Student: An arginine reaches out from a loop of this target, a bacterial VOC domain-containing protein, toward acidic side chains on a nanobody binder.

The target sequence is MAIVLDHTVLPARDHEGSARFFAEVMGLRYEGPDRHFAPVRVNSALTLDFIRSEQPIEGHHLAFRVDDAEFAGILRRLQAKSIPYGDDPRTPDNLKTSHPLAAQGLYFVDPNGHLFEVMTNP

The starting nanobody is EVQLQASGGGLVQPGGSLRLSCAASGIIVSEYNMSWYRQAPGKQREVVATINIVGIADYQDSVEGRFTISRDMAKNTVYLQMNSLKPEDTAVYFCNARDLVRGDVNYWGQGTQVTVSS

Folding the sequences together gives this model.
């Protein structure tokens, strides 16, 4: 049995709104709050728990490996919602999808300033 | 070498205004999450305002509607416009740049003192 990351906590000014935003972009489901958390199940192992913060958020950087179909769906949803994305973590609004370590990749920023990275296999 | 030079502090009466400036060199302000922090005597340093790499600003609830963070890309400078100042706003204000690529790289400027008293 290997060590598996079971969950992690992300601060958000509007934790339920952030959970809906993330789930919608990533093609996941948000099914409502669990006490103080707004959880989004990412896969069979990982849950992201958004928690309300009353302070401005220090952004976090999370990267996700996805297959080609998932990448295409994520890109389509970002475009449909006019959410900026880009291929450089410092310019995640340049609307490009290259990546130095993957066949395709992109970055986008959520309303809290979290930097999400999505990349396919090399 | 990265430098963040904060200026614009001073003594003002309650209800007054000040504009803080953070001139950056060695980085481009649009590529970092830029923040203003403040620290009052005997208190922990707290974040006051943030402007992220896509230009979205966020504020501590106690300053929302009174403070405005902005960037001037031509001058590579971040501003904090502080209106309707209260004695509770008295603190040393610090400029911060955070690199989201690694998440653990932070640059801090020297503080500038803001004092609000009658």
């Amino acid at each position: 049995m290997a060590i598996v990351l079971d969950h992690t906590v992300l601060p958000a000014r509007d934790h339920e709104g952030s959970a809906r935003f993330f789930a919608e972009v990533m093609g996941l489901r948000y099914e409502g709050p669990d006490r103080h958390f707004a959880p989004v199940r990412v896969n069979s192992a990982l849950t992201l728990d958004f928690i309300r913060s009353e302070q401005p958020i220090e952004g976090h950087h999370l990267a996700f490996r996805v297959d080609d179909a998932e990448f295409a769906g994520i890109l389509r949803r970002l475009q449909a919602k006019s959410i900026p994305y880009g291929d450089d973590p410092r310019t995640p609004d340049n609307l490009k999808t290259s990546h130095p370590l993957a066949a395709q990749g992109l970055y986008f920023v959520d309303p809290n300033g979290h930097l999400f990275e999505v990349m396919t296999n090399p | 070498e990265v430098q963040l030079q904060a200026s614009g502090g001073g003594l003002v009466q309650p209800g007054g205004s000040l504009r803080l400036s953070c001139a950056a060199s060695g980085i481009i302000v649009s590529e970092y999450n830029m923040s203003w922090y403040r620290q009052a005597p005997g208190k922990q340093r707290e974040v006051v305002a943030t402007i992220n790499i896509v230009g979205i600003a966020d504020y501590q609830d106690s300053v929302e509607g009174r403070f405005t963070i902005s960037r001037d890309m031509a001058k590579n400078t971040v501003y904090l416009q502080m209106n309707s100042l209260k004695p509770e706003d008295t603190a040393v204000y610090f400029c911060n740049a955070r690199d989201l690529v690694r998440g653990d790289v932070n640059y801090w400027g020297q503080g500038t003192q803001v004092t609000v008293s009658s």

How far can I trust what we say about them?

Tutor: Every structure and binding outcome here is a computational estimate, and none has been measured. That arginine is target R13, numbering each chain sequentially rather than by an antibody scheme. Mutations are always in the binder, and each trial is compared with the parent sequence, the best design so far.

Student: Binder D58, in CDR2, forms a salt bridge with target R13 and rests against target P56. Suppose D58W is introduced. What happens to binding?

Tutor: It is predicted to weaken, and no reliable pose emerges. Tryptophan removes the negative charge and adds a bulky ring, either of which could unsettle this spot.

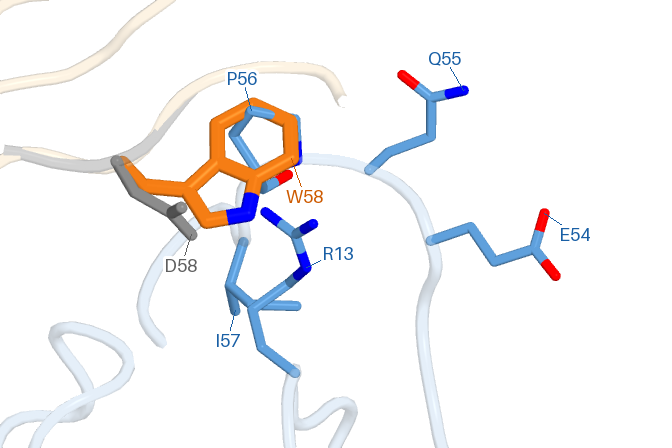
D58W overlaid on the parent's pose near target R13 and P56, with the old side chain gray, the new one orange and target residues blue. Throughout, dashed lines are the polar contacts of just the one model drawn; the text goes by what most predictions agree on, which may be fewer bonds.

Student: Binder R98, in CDR3, touches target E58 and hydrogen-bonds to the target G59 backbone. What is the impact of changing it along with D58, as D58Y+R98S?

Tutor: Predicted binding strength decreases, again without a trustworthy pose. Both charged side chains disappear together, so neither mutation can take the blame alone.

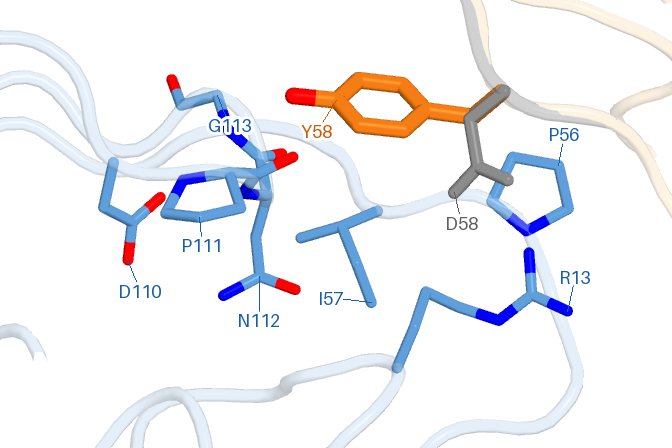
D58Y overlaid on the parent's pose near target R13, P56 and P111.

Student: Binder E31, in CDR1, lies against target R90. Does E31V give better affinity than the parent sequence?

Tutor: No, predicted affinity is poorer, and the binder's placement becomes uncertain. A short, nonpolar valine probably suits that arginine less well than a flexible acid does.

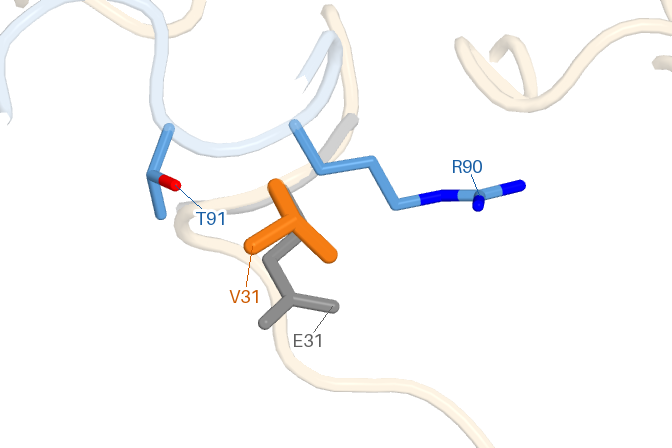
E31V overlaid on the parent's pose beside target R90 and T91.

Student: Next door, binder Y32 only grazes target R90. Suppose we try Y32W?

Tutor: Expect little change in binding. The larger ring does settle against R90, but the extra contact apparently adds little, and the parent sequence stays.

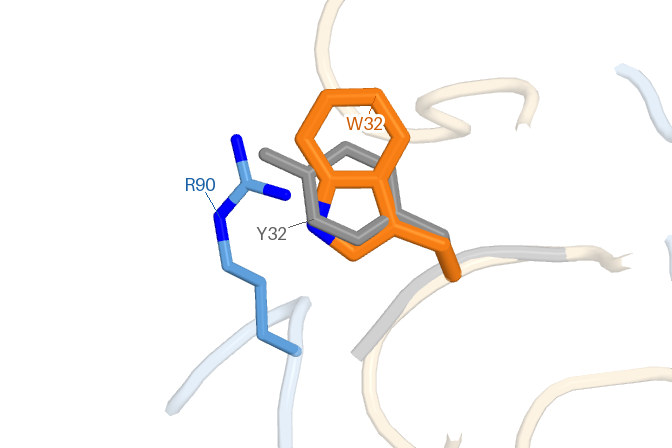
Y32W beside target R90.

Student: Binder T50, in CDR2, just brushes target P56. How does T50N affect binding strength?

Tutor: It decreases in the prediction, with no dependable pose. So faint a contact doesn't explain that; perhaps the branched threonine supports the binder's own structure.

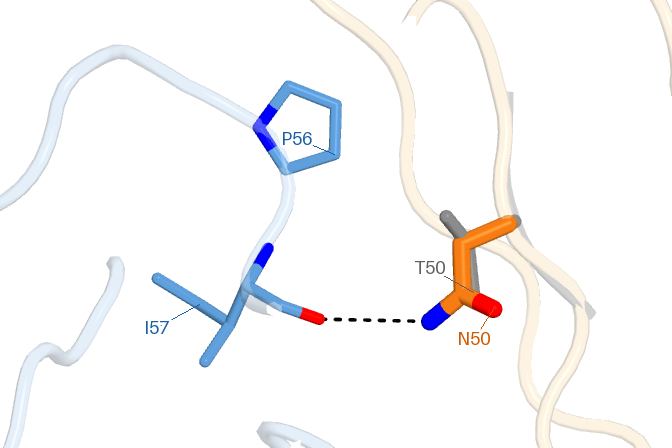
T50N near target P56 and I57.

Student: Binder V54, also in CDR2, sits against target V109. Does V54I improve affinity?

Tutor: Yes, predicted affinity is better, and V54I enters the parent sequence. Isoleucine touches the same V109, and its extra carbon may cover that hydrophobic side chain more fully.

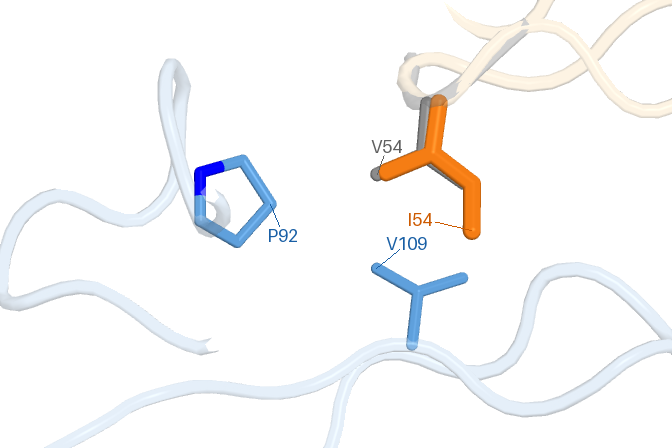
V54I near target P92 and V109.

Student: Binder D104, in CDR3, has no lasting contact with the target. Suppose it is mutated, as D104G?

Tutor: Predicted binding improves, so D104G is carried forward. Glycine makes no lasting contact either, though binder Q60 picks up a hydrogen bond to target Q55. The effect is presumably indirect, perhaps through the loop's shape or charge.

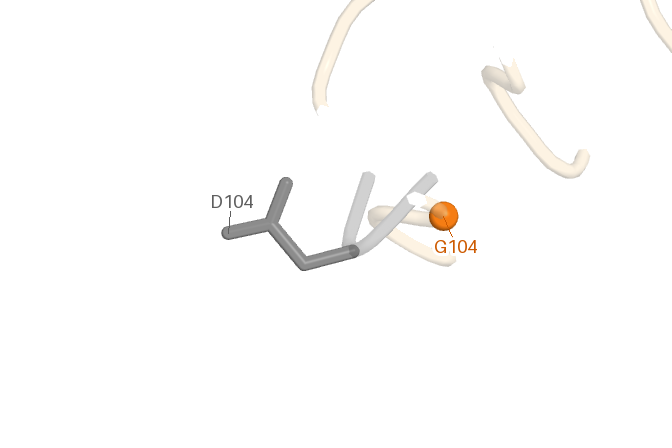
D104G, with no target residue close enough to draw.

Student: Back to binder I54, against target V109. What does I54R do to binding strength?

Tutor: It is essentially unaffected in the model, so isoleucine stays. Arginine still touches V109 and hydrogen-bonds to its backbone. Binder N52 bonds to the target P111 backbone and binder I56 meets that proline, but binder I53 loses V109. The gains and the loss may cancel.

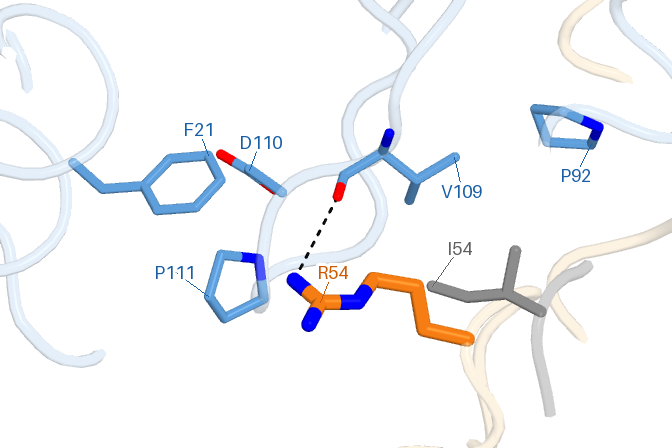
I54R near target V109, D110 and P111.

Student: With binder I54 on target V109, and binder D58 on target R13 and P56, does I54K+D58N give better affinity?

Tutor: No, predicted affinity is far poorer, and no convincing pose is found. Losing the salt bridge is a plausible cause, but this trial cannot separate that from the lysine's effect.

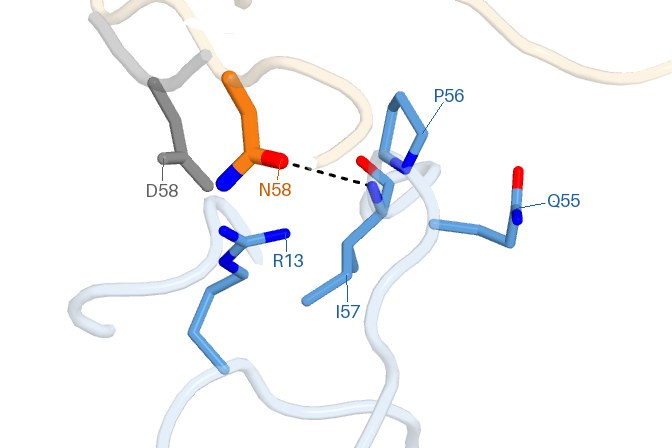
D58N near target R13, Q55 and P56.

Student: Suppose binder D58, the partner of target R13, changes alone, as D58E?

Tutor: Predicted binding weakens sharply, leaving the pose unresolved. Glutamate keeps the charge but is one carbon longer, which suggests that reach matters as well as charge.

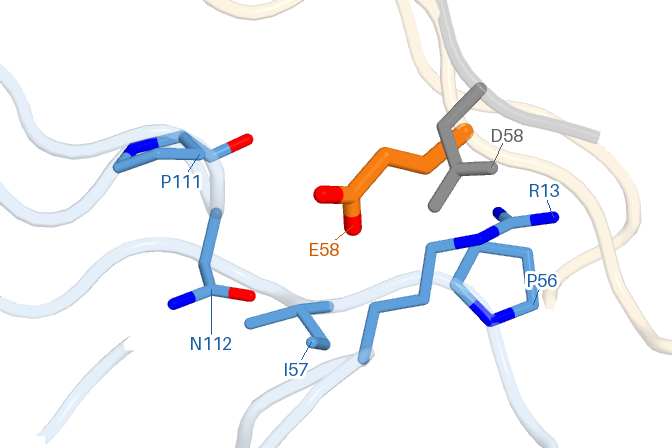
D58E near target R13, P56 and P111.

Student: And what is the impact of D58N alone, at that same contact with target R13 and P56?

Tutor: A large decrease in computed binding strength. Asparagine leaves both and hydrogen-bonds to the target P111 backbone. Binder E64 now pairs with R13, binder Q60 meets P56 and binder D61 meets target E54, while binder L100 loses target H60. Aspartate's size without its charge seems insufficient to hold the original arrangement.

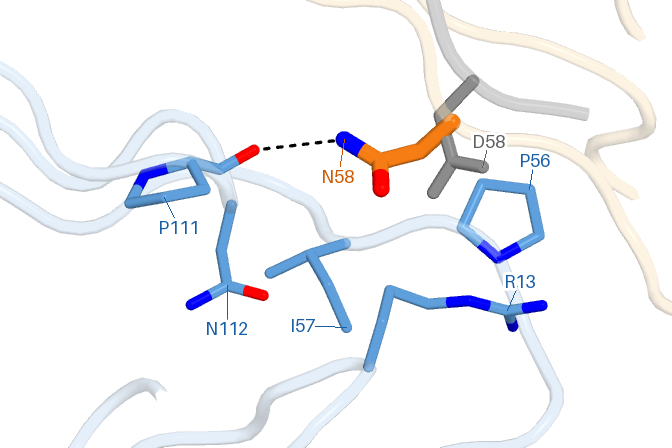
D58N near target R13, P56, P111 and N112.

Student: Binder R98 now makes a salt bridge with target E58, and hydrogen-bonds to target H60 and the backbone of target E58 and G59. Binder I54 still touches target V109. Does I54V+R98H improve affinity?

Tutor: No, the modelled affinity is poorer. Valine keeps V109, and histidine touches and hydrogen-bonds to E58, but the salt bridge and the bonds to G59 and H60 are gone. That probably costs something, although the pair also undoes the favorable V54I.

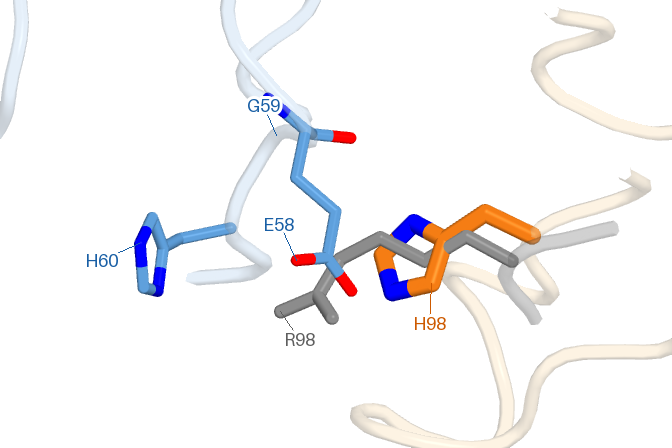
R98H beside target E58, G59 and H60.

Student: Binder L100, in CDR3, nestles against target G59, H60 and L115, and its backbone hydrogen-bonds to target H61. Suppose we introduce L100P?

Tutor: Binding would probably weaken. Proline only skims target H61, P89, R90 and L115. Binder V101 gains a backbone bond to H61, while binder N52 loses target G113. The constrained ring likely fills this hydrophobic patch poorly.

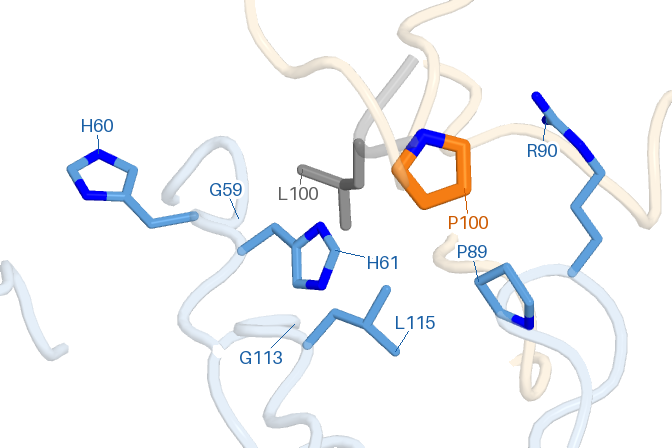
L100P near target G59, H60, H61 and L115.

Student: Binder N33, in CDR1, hydrogen-bonds to the target E58 backbone. What is the impact of changing it together with that same leucine, as N33E+L100I?

Tutor: Predicted binding strength increases, and both join the parent sequence. Binder E33 lies along target E58 and bonds to the target G59 backbone. Binder I100 keeps the leucine's packing partners, while the backbone bond to target H61 passes to binder V101, and binder Q60 lets go of target Q55. Longer reach at 33 or a better fit at 100 could be responsible.

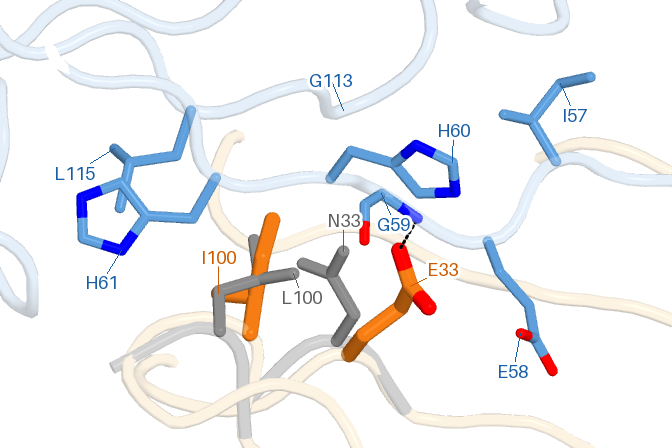
N33E+L100I near target E58, G59, H60 and L115.

Student: In this parent sequence, binder D58 still pairs with target R13 and touches target P56. Does D58N give better affinity here?

Tutor: No, it is predicted to be poorer. Asparagine keeps P56 but loses R13. Once more binder E64 pairs with R13, binder Q60 meets P56 and binder D61 meets target E54, apparently without making up for the lost bridge.

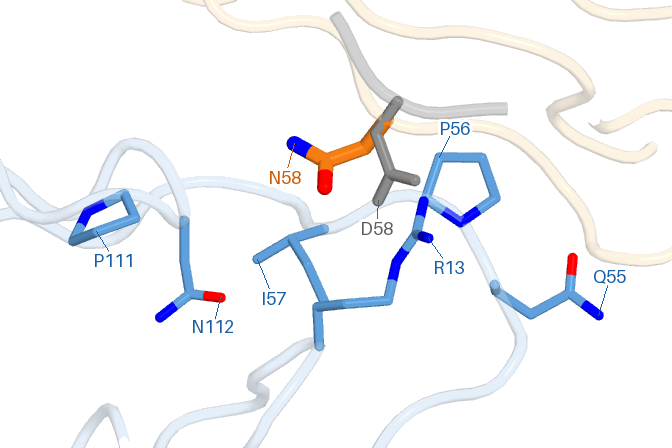
D58N near target R13, Q55 and P56.

Student: Binder Y32 still only grazes target R90. Suppose it changes alongside the aspartate facing target R13, as Y32W+D58N?

Tutor: Binding is expected to weaken. Tryptophan also just grazes R90, asparagine bonds to the target P111 backbone, and binder Q60 regains target Q55. Given the earlier single mutations, D58N is the likelier cause.

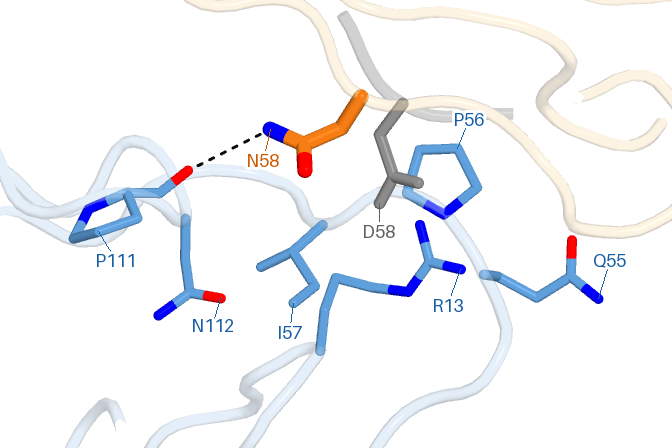
D58N near target R13, P56 and P111.

Student: Binder R98 holds its salt bridge with target E58 and its bond to the target G59 backbone. How does R98I affect binding strength?

Tutor: The prediction shows a steep decrease and no credible pose. Isoleucine's side chain offers neither charge nor hydrogen bonds, and this single mutation suggests that arginine's polar tip anchors the interface.

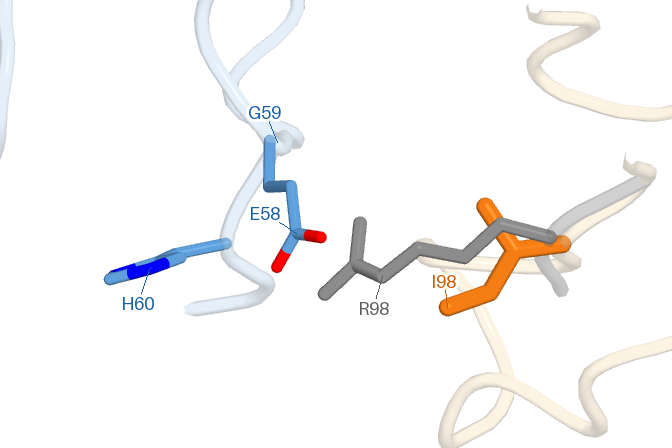
R98I overlaid on the parent's pose near target E58, G59 and H60.

Student: Binder Y59, in CDR2, starts out with a backbone hydrogen bond to target R13, and binder I100 touches target G59, H60 and L115. Does Y59V+I100V give better affinity?

Tutor: Yes, predicted affinity is better, and both are kept. Binder V59 only brushes target R13 and P56, while binder V100 retains G59 and L115 but gives up H60. These lighter contacts don't explain the gain, and neither mutation is tested alone.

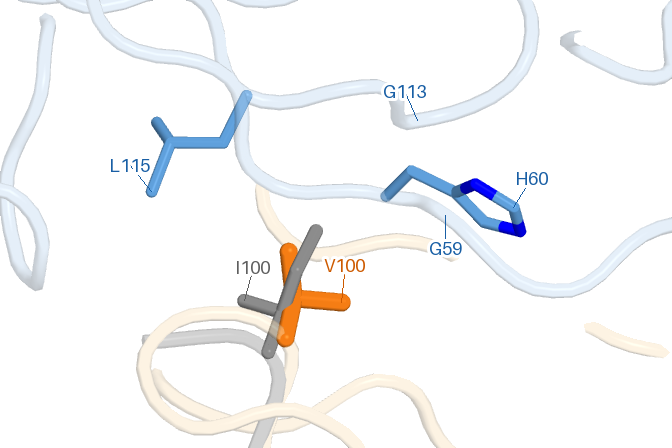
I100V near target G59, H60 and L115.

Student: Binder N52, in CDR2, bonds to the target P111 backbone and touches target G113, while binder R98 still holds target E58 and G59. Suppose we introduce N52D+R98V?

Tutor: Predicted binding weakens greatly, and the pose is uncertain. Valine likely fails as isoleucine does at 98. Aspartate may also be unable to donate asparagine's hydrogen bond, but its share is unknown.

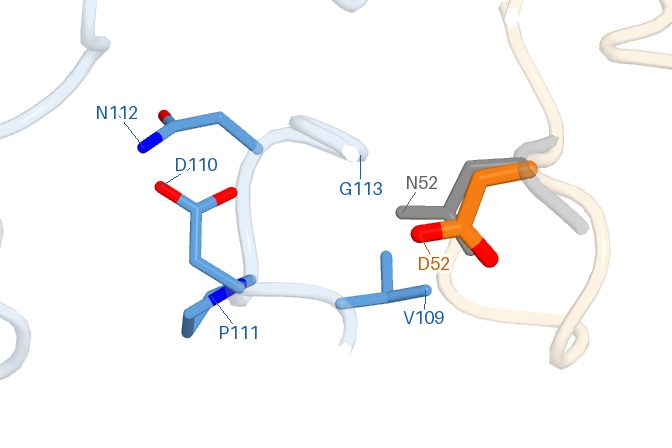
N52D overlaid on the parent's pose near target P111, N112 and G113.

Student: Which design comes out best overall?

Tutor: The one carrying N33E+V54I+Y59V+L100V+D104G. It is predicted to bind far better than the starting nanobody, with a confidently modelled interface.

Its sequence is EVQLQASGGGLVQPGGSLRLSCAASGIIVSEYEMSWYRQAPGKQREVVATINIIGIADVQDSVEGRFTISRDMAKNTVYLQMNSLKPEDTAVYFCNARDVVRGGVNYWGQGTQVTVSS

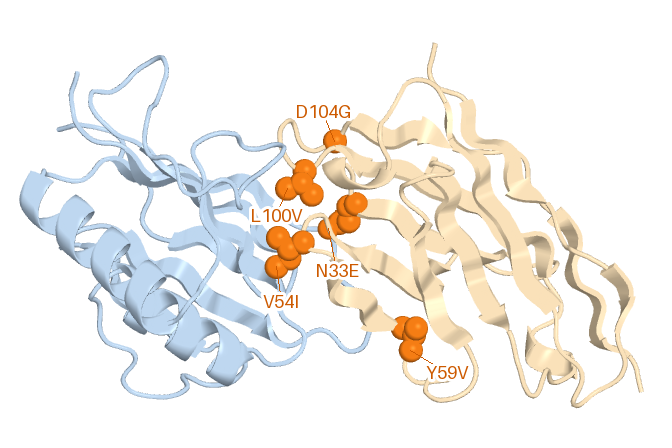
The whole final complex, with the target pale blue, the binder pale orange and side chains that differ from the start as orange spheres.

Student: So what does this target want from a binder?

Tutor: The predictions favor well-fitted charge pairs: aspartate at binder 58 for target R13, and arginine at binder 98 for target E58 and the neighboring backbone. Binder D61 also pairs with R13, and binder E31 and D99 meet target R90, though D61 and D99 go untested.

Around those anchors, they favor branched hydrophobic side chains: isoleucine at binder 54 against target V109, where arginine does about as well, and a compact one such as valine at binder 100 against target G59 and L115. Binder N52 and E33 reach the target's backbone, and binder V101 bonds to target H61. Glycine is favored at binder 104, while E33, V59 and V100 have support only from paired mutations.

They argue against lengthening, neutralizing or enlarging binder D58, replacing binder R98, and introducing E31V, T50N or L100P.